Antibody variants against a bacterial RidA family protein

The target is a bacterial protein of the RidA family, possibly a single domain of it, with this sequence: MPRTTLRPKSLDFQPRPTYPYSPGTRGGGMIFTAGQVAWDETGEVTGIGDVAAQTRQTLKNVVAVLCEGGASVDDVIKCTVYLADIRDFKAMNAEFAKLFPTDPPARTTIQAKLAEPTMLVEIEAVAWVGS

The starting binder is an antibody Fv, a pair of heavy-chain and light-chain variable domains: VH: QVQLVQSGAEVKKPGSSVKVSCKASGGIFSKHVIHWVRQAPGQGLEWMGGILSIFGTTDYNQRFKGRVTITADESTSTAYMELSSLRSEDTAVYYCARENGFLSVDRYLAYWGQGTLVTVSS VL: DIVMTQTPLSLSVTPGQPASISCRSSQSLLKEYLGNSLHWYLQKPGQSPQLLIYFASNRASGVPDRFSGSGSGTDFTLKISRVEAEDVGVYYCMQFLEYPLTFGQGTKLEIK

Folding the sequences together gives this model.
């Protein structure tokens, strides 16, 4: 069974030829998002220096991939959060909590050097939409 | 139960602005998009824009470019639509409407306010 | 912008008789995993629009089973099997596939 590529319009800005990854994939009742960062619809990183704003944009991008695959936030079973600086944990967590106020998904949060110095947060998600 | 209550009718002069409010109850205000739709007398429905406050984002119909501003106040669960540089053609009933669900599966205008008549006359 | 075209624009129906309203979109509204992003609304005289049918064929809560929706892609139909006096008003189709959200012109239904 082949996997299906999930590429919402808001994330269809990648250079041509595209990098060798998809914004998300669906297969076997599962959705996997790529790690999302605070890109806007033009592909520019927004919220420079503002981890709360970047968390909001990053989560918006994760949700766009979930929507493309027919999932909602309630279908998310795991998130992984990568922070450029772990001291931003509280600011990231405040925005994350708005999306998942009750019964949140499993989550890993770690410090990691991200692909560009302007990227403060990266989030990936796994969702279950099978029957 | 979800309920949307809008501010009262207004009479405005050309060139002025109007700000219509929409107070939502029932559900988590910040997780649902609030849309604005208008209806000129005897005409159909026209989408103006929407706001999703959890992400701090707005979307606008380009027909209204620069004249419409949609905002929200989460503490009062109230959305606002402001239309500036009013013309007689802006005379309409202005509705707010809320989506049923969050983004991926329930994207339709499920709940509507009672409407706010804005009359623009000299 | 996706253009939504309704026919007819007006119907005059004897109570108890069926009615049928067509909605055509300028591009397909079918999205993989999401379904047909086409919804129907009724605006009764002096009232706000109210949801009748979502995703082409699902009746909203409280909507009688004499209302049904069908179609896929670009062609959609709303049917009323037996028109009643309370069904008077203007019927709109709407697409939610992409912004700007767009509505059909409306179909006014009257009772003879």
């Amino acid at each position: 069974m082949p996997r299906t590529t999930l590429r919402p319009k808001s994330l269809d800005f990648q250079p041509r030829p595209t990098y060798p990854y998809s914004p998300g994939t669906r297969g076997g009742g599962m959705i996997f998002t790529a790690g999302q960062v605070a890109w806007d619809e033009t592909g520019e990183v927004t919220g420079i220096g503002d981890v709360a704003a970047q968390t909001r944009q990053t989560l918006k991008n994760v949700v766009a991939v979930l929507c493309e695959g027919g999932a909602s936030v309630d279908d998310v079973i795991k998130c992984t959060v990568y922070l450029a600086d772990i001291r931003d944990f509280k600011a990231m967590n405040a925005e994350f909590a708005k999306l998942f106020p009750t019964d949140p998904p499993a989550r890993t949060t770690i410090q990691a050097k991200l692909a560009e110095p302007t990227m403060l947060v990266e989030i990936e998600a796994v969702a279950w939409v099978g029957s | 139960q979800v309920q949307l209550v809008q501010s009262g009718a207004e009479v405005k002069k050309p060139g002025s602005s109007v700000k219509v409010s929409c107070k939502a109850s029932g559900g988590i205000f910040s997780k649902h998009v609030i849309h604005w739709v208008r209806q000129a007398p005897g005409q159909g429905l026209e989408w103006m824009g929407g706001i999703l406050s959890i992400f701090g984002t707005t979307d606008y119909n380009q027909r209204f470019k620069g004249r419409v501003t949609i905002t929200a106040d989460e503490s009062t669960s109230t959305a606002y639509m402001e239309l500036s540089s009013l013309r007689s053609e802006d005379t309409a009933v202005y509705y707010c409407a809320r989506e049923n669900g969050f983004l991926s599966v329930d994207r339709y205008l499920a709940y509507w306010g009672q409407g706010t008549l804005v009359t623009v006359s000299s | 912008d996706i253009v939504m075209t309704q026919t007819p624009l007006s119907l005059s129906v004897t109570p108890g008789q069926p009615a049928s309203i067509s909605c055509r979109s300028s591009q397909s509204l079918l999205k993989e995993y999401l379904g047909n992003s086409l919804h129907w609304y009724l605006q009764k005289p002096g009232q706000s629009p109210q949801l009748l049918i979502y995703f082409a064929s699902n009746r909203a809560s409280g909507v009688p089973d004499r209302f049904s929706g069908s179609g896929s892609g670009t062609d959609f139909t709303l049917k009323i099997s037996r028109v009643e006096a309370e069904d008077v008003g203007v019927y709109y189709c709407m697409q939610f596939l992409e912004y700007p959200l767009t509505f059909g012109q409306g179909t006014k239904l009257e009772i003879k």

Numbering runs sequentially along each chain. The target site is largely helical, with hydrophobic L59, V63, V73 and L99 alongside charged R56, K60, E68 and K98. It also takes in the G70–S72 loop, loop residues K9 and P101, and strand residues T4, L6 and R26.

Nothing here is measured: all structures and outcomes are computed predictions. Each mutant is made from, and compared with, the best design so far, called the template.

1. What does light-chain Y33->L do in CDR-L1? It is predicted to be harmful. The tyrosine hydrogen-bonds to target T4 and rests against R26 and G69, whereas the leucine mutant cannot be placed reliably. Losing the hydroxyl and ring is a plausible cause.

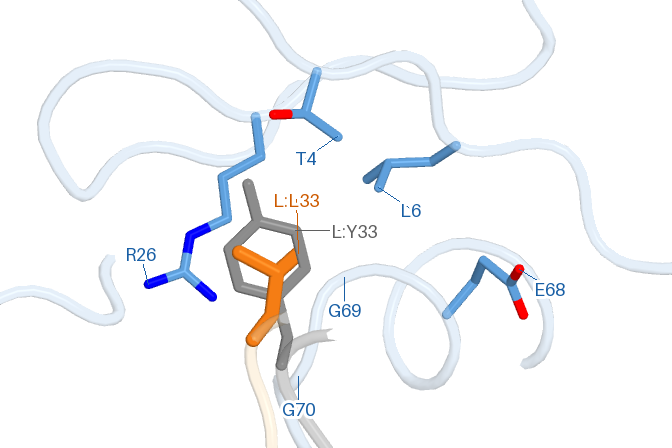
Light-chain Y33->L, with the old side chain in gray, the new one in orange, and target residues including T4, R26 and G69 in blue. These views use one predicted model apiece and draw its polar contacts as dashes; the text goes by what most predictions agree on, which may be fewer bonds.

2. How does the neighboring edit, light-chain L34->D, fare? This too is predicted to be harmful. Leucine lies against target G70, and with aspartate the binding arrangement becomes uncertain. A glycine surface probably offers little to compensate a charge drawn out of water.

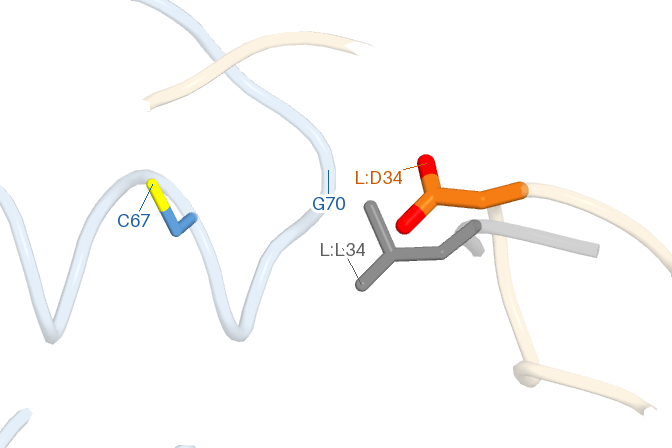
Light-chain L34->D beside target C67 and G70.

3. What happens with heavy-chain F55->Y in CDR-H2? The edit is predicted to be harmful. Phenylalanine sits among target L59, K60, V63 and L99, while the mutant has no dependable placement. Tyrosine adds only a hydroxyl, which this mostly greasy patch seems to accommodate poorly.

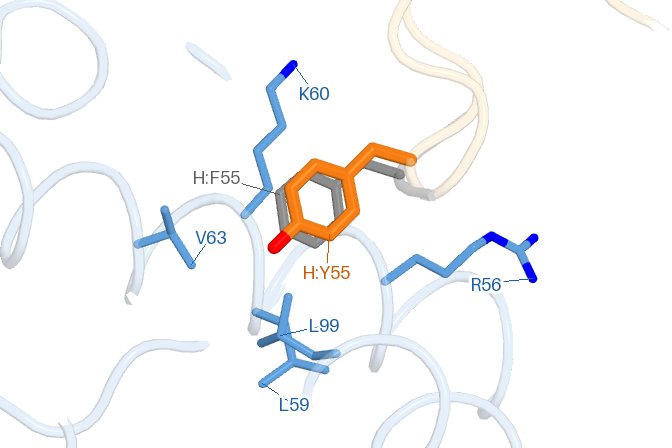
Heavy-chain F55->Y with target L59, K60, V63 and L99.

4. What comes of heavy-chain V105->P in CDR-H3? It is predicted to be helpful, and the mutant becomes the template. Valine touches target G70, but proline also reaches C67, A71 and S72. Its rigid ring may fit this turn well enough to outweigh losses elsewhere: heavy-chain S104 gives up its hydrogen bonds to the target backbone at A71 and S72, and heavy-chain F55 leaves target V63.

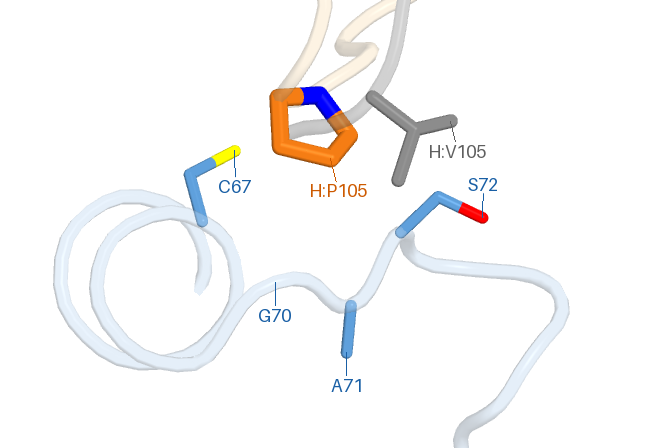
Heavy-chain V105->P with target C67, G70, A71 and S72.

5. How does heavy-chain F55->Y behave on this new template? Here it is predicted to be very harmful. The phenylalanine's contacts with target L59, K60 and L99 give way to an uncertain complex, so the proline evidently does not offset the added hydroxyl.

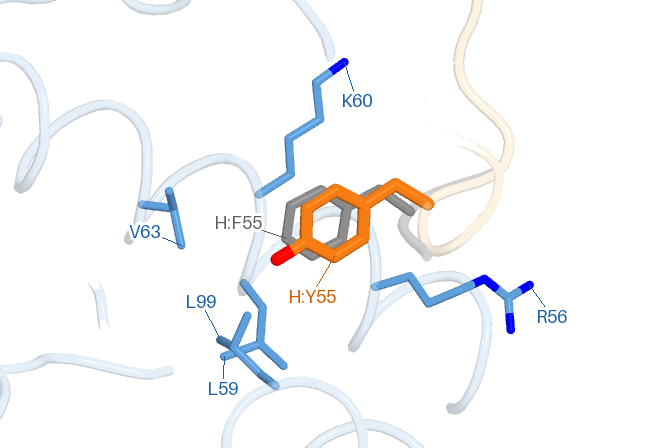
Heavy-chain F55->Y near target L59, K60 and L99.

6. And light-chain Y33->L on the same template? Again the edit is predicted to be harmful. Leucine keeps the packing against target R26 and G69 but cannot hydrogen-bond to T4. Although heavy-chain F55 regains target V63, the mutant falls behind, suggesting that the tyrosine's polar tip matters.

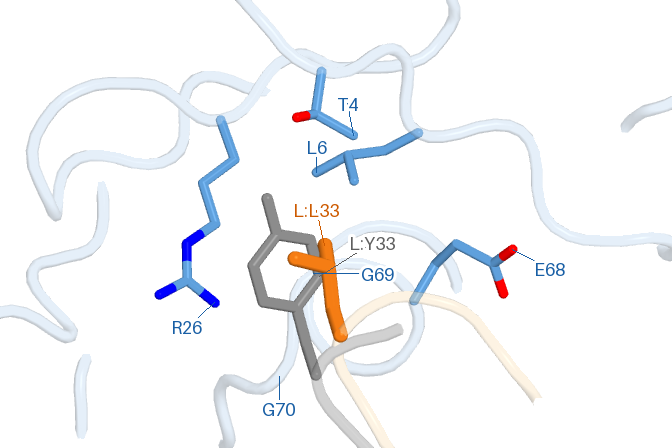
Light-chain Y33->L near target T4, R26 and G69.

7. What is the effect of heavy-chain G56->D in CDR-H2? Predicted to be helpful, this edit joins the template. Glycine has no consistent partner, while aspartate forms a salt bridge with target R56, and heavy-chain T57 gains a hydrogen bond to target K60. Replacing glycine also restricts the backbone, so the benefit could come from loop shape as well as from direct contact.

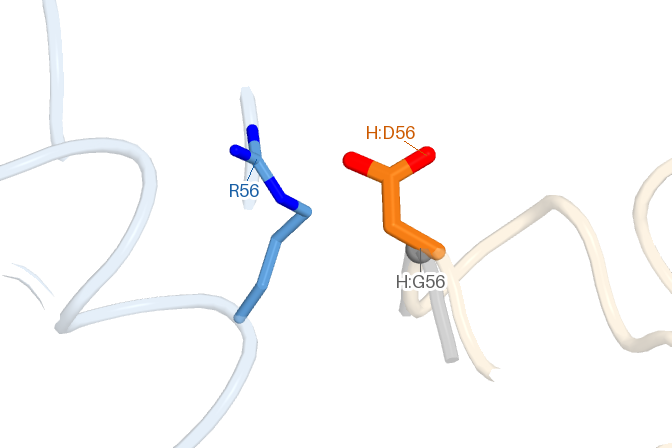
Heavy-chain G56->D beside target R56.

8. What about heavy-chain T57->I, one position along? It is predicted to be strongly harmful. Isoleucine still touches target K60 but lacks the hydroxyl with which threonine hydrogen-bonds to it. Packing alone appears a poor substitute.

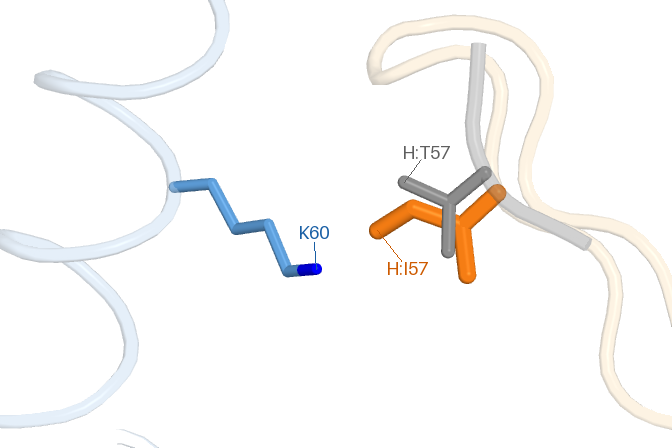
Heavy-chain T57->I beside target K60.

9. How does heavy-chain F55->Y do with aspartate next door? It is still predicted to be very harmful. Phenylalanine now meets target R56 as well as L59, K60 and L99, but the tyrosine mutant once more finds no convincing position on the target.

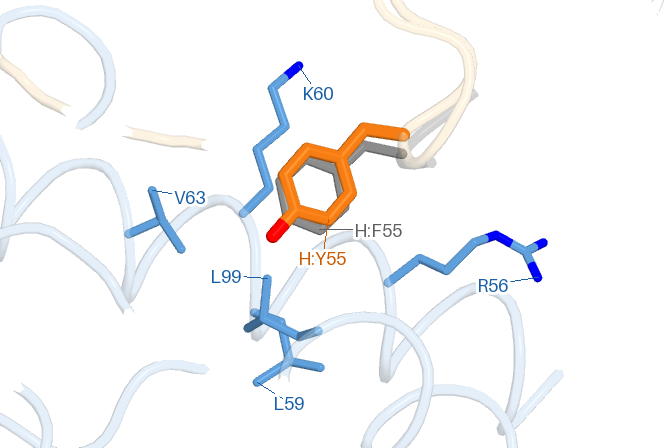
Heavy-chain F55->Y among target R56, L59, K60 and L99.

10. Where does heavy-chain F55->W land? It is predicted to be harmless, with no real gain, so the template stays. Tryptophan keeps the phenylalanine's partners and adds target V63, while light-chain E98 loses its salt bridge to target K9. Since a larger ring fits, tyrosine's trouble is more likely its hydroxyl than its size.

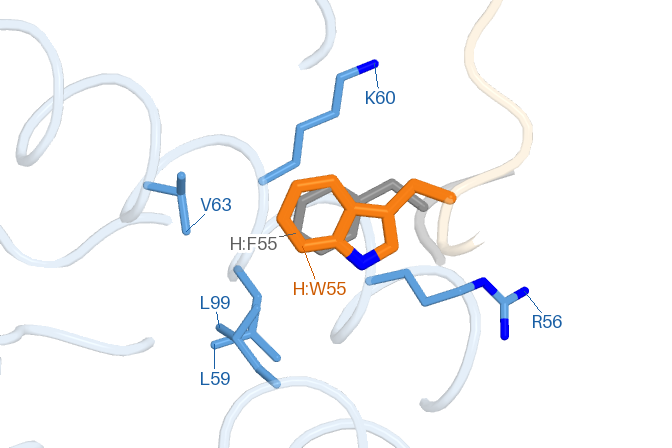
Heavy-chain F55->W among target R56, L59, K60, V63 and L99.

11. What follows from heavy-chain I54->E, also in CDR-H2? This edit is predicted to be severely harmful. Isoleucine leans on target K98, and the glutamate mutant yields no trustworthy complex. A nearby lysine does not guarantee a salt bridge: the isoleucine may be using its hydrocarbon stem, where a carboxylate would fit badly.

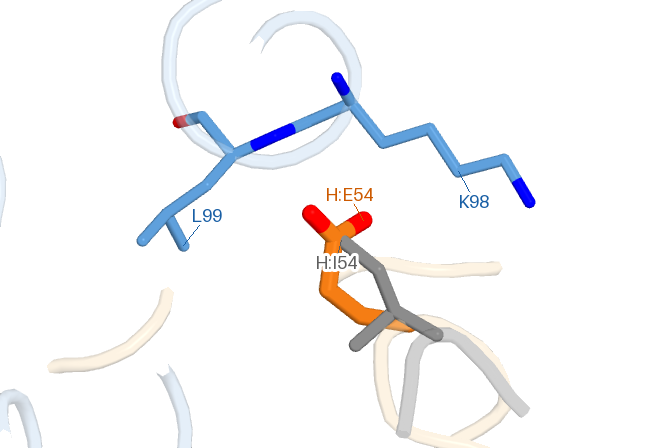
Heavy-chain I54->E with target K98 and L99.

12. How does light-chain L34->V compare? It is predicted to be helpful and is carried forward. Leucine presses on target G70, whereas the shorter valine only grazes C67 and G70. These contacts do not explain the gain.

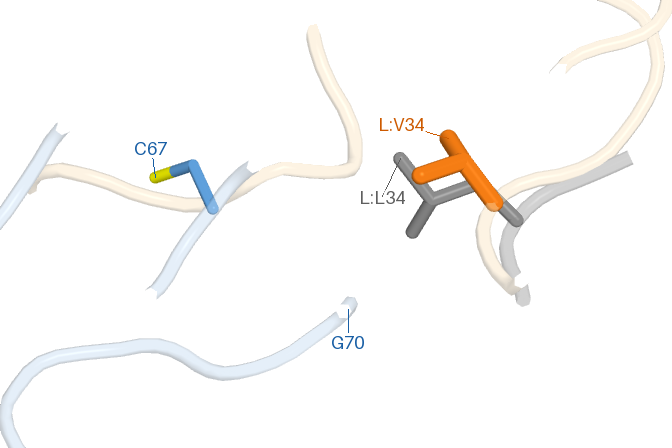
Light-chain L34->V beside target C67 and G70.

13. What does heavy-chain F55->L bring? The swap is predicted to be harmful. Leucine keeps most of the ring's partners and adds a backbone hydrogen bond to target R56, but misses V63. Gains elsewhere include a salt bridge from heavy-chain D59 to target K60. However, heavy-chain K31 and I54 lose touch with target P101 and L99 respectively, and heavy-chain T57 loses its hydrogen bond to target K60. An aromatic ring may seat this whole region better.

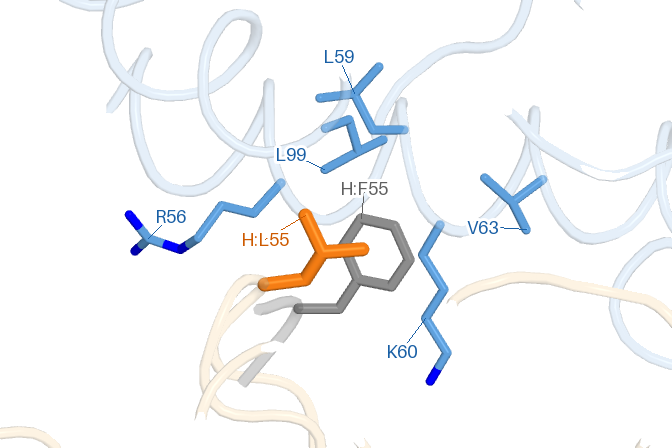
Heavy-chain F55->L among target R56, L59, K60, V63 and L99.

14. How does heavy-chain K31->H play out in CDR-H1? The edit is predicted to be helpful, making this mutant the template. Histidine retains the lysine's contact with target P101 and adds a hydrogen bond to the backbone of target K98. That bond may account for the gain, perhaps aided by less positive charge near the target lysine.

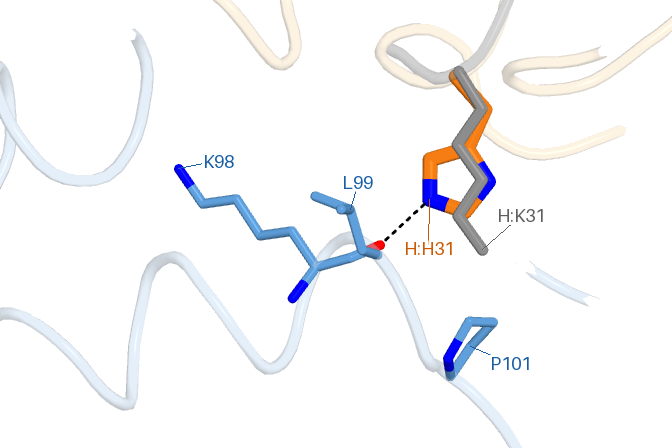
Heavy-chain K31->H with target K98, L99 and P101.

15. What does heavy-chain S104->D do in CDR-H3? It is predicted to be harmless but no better, and is not kept. Serine and aspartate both merely brush target C67 and S72, which may be why the charge is tolerated. Heavy-chain L103 loses contact with target L99 at no evident cost.

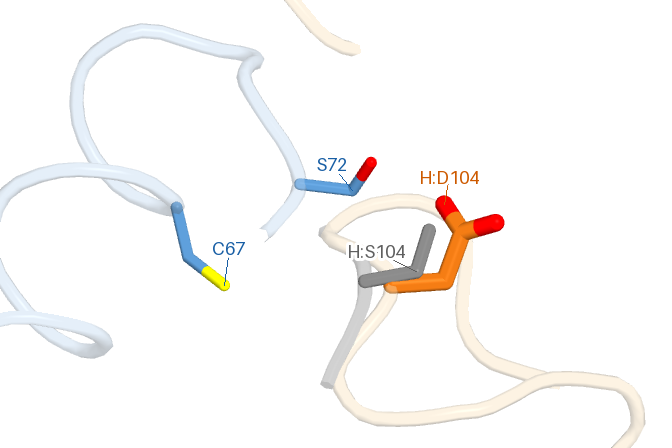
Heavy-chain S104->D beside target C67 and S72.

16. What happens with heavy-chain D56->S? The effect is predicted to be neutral, leaving the template unchanged. Aspartate packs against target R56 and pairs with its charge, while serine hardly reaches it. The salt bridge therefore seems dispensable.

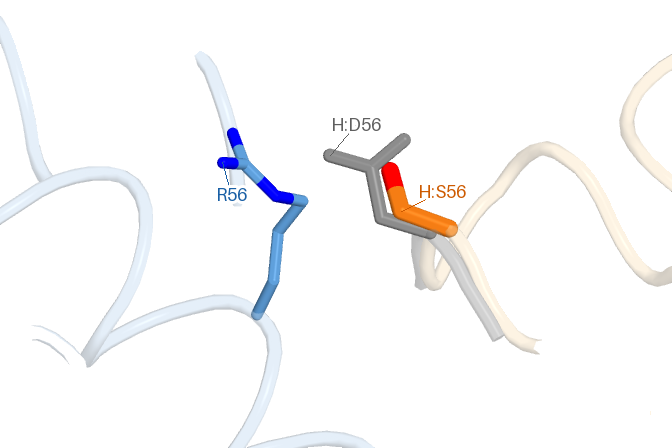
Heavy-chain D56->S beside target R56.

17. And heavy-chain D56->N? It is likewise predicted to be harmless, and aspartate stays. Asparagine trades the salt bridge for a glancing contact with target R56, while heavy-chain L103 gains a hydrogen bond between its backbone and that of target V73. With aspartate, serine and asparagine about level, the earlier gain may owe more to replacing glycine than to adding charge.

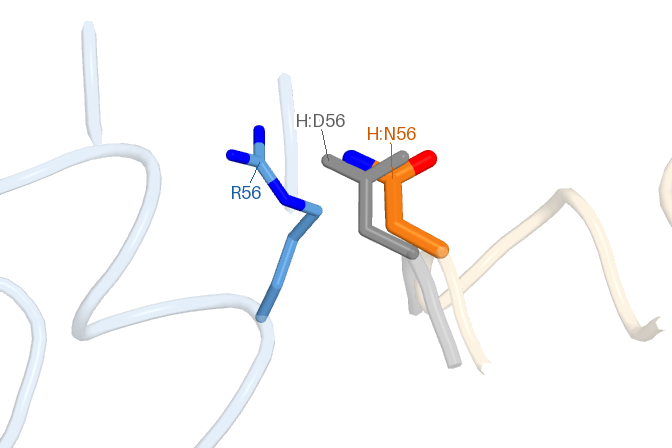
Heavy-chain D56->N beside target R56.

The best design is mutant 14, which carries heavy-chain K31->H + G56->D + V105->P and light-chain L34->V. It is predicted to be far better than the start, with a confidently modelled interface. Its sequence is: VH: QVQLVQSGAEVKKPGSSVKVSCKASGGIFSHHVIHWVRQAPGQGLEWMGGILSIFDTTDYNQRFKGRVTITADESTSTAYMELSSLRSEDTAVYYCARENGFLSPDRYLAYWGQGTLVTVSS VL: DIVMTQTPLSLSVTPGQPASISCRSSQSLLKEYVGNSLHWYLQKPGQSPQLLIYFASNRASGVPDRFSGSGSGTDFTLKISRVEAEDVGVYYCMQFLEYPLTFGQGTKLEIK

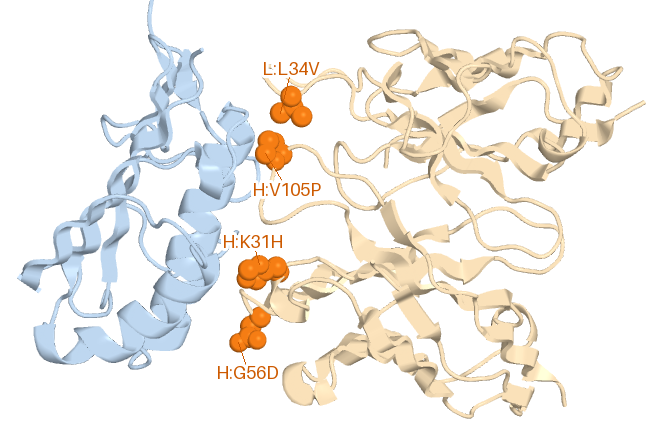
The final complex, with the target in pale blue, the binder in pale orange, and side chains that differ from the start as orange spheres.

The predictions favor a hydrophobic center for a binder to this target. Heavy-chain position 55 wants phenylalanine or tryptophan against target L59, V63 and L99, with nonpolar heavy-chain I54 beside it. Heavy-chain F102 and L103 cover target V73 and L99, though neither is varied here. Proline at heavy-chain 105 suits the target's G70–S72 loop, and valine is preferred at light-chain 34.

Around that center, the predictions favor side chains that hydrogen-bond: heavy-chain H31 to the backbone of target K98, heavy-chain T57 to target K60, and light-chain Y33 to target T4. A small polar residue serves at heavy-chain 56, charged or not. Light-chain K31 and E98 form salt bridges with target E68 and K9, but no edit tests them directly. The choices to avoid are tyrosine or leucine at heavy-chain 55, acidic residues at heavy-chain 54 or light-chain 34, and aliphatic replacements for heavy-chain T57 or light-chain Y33.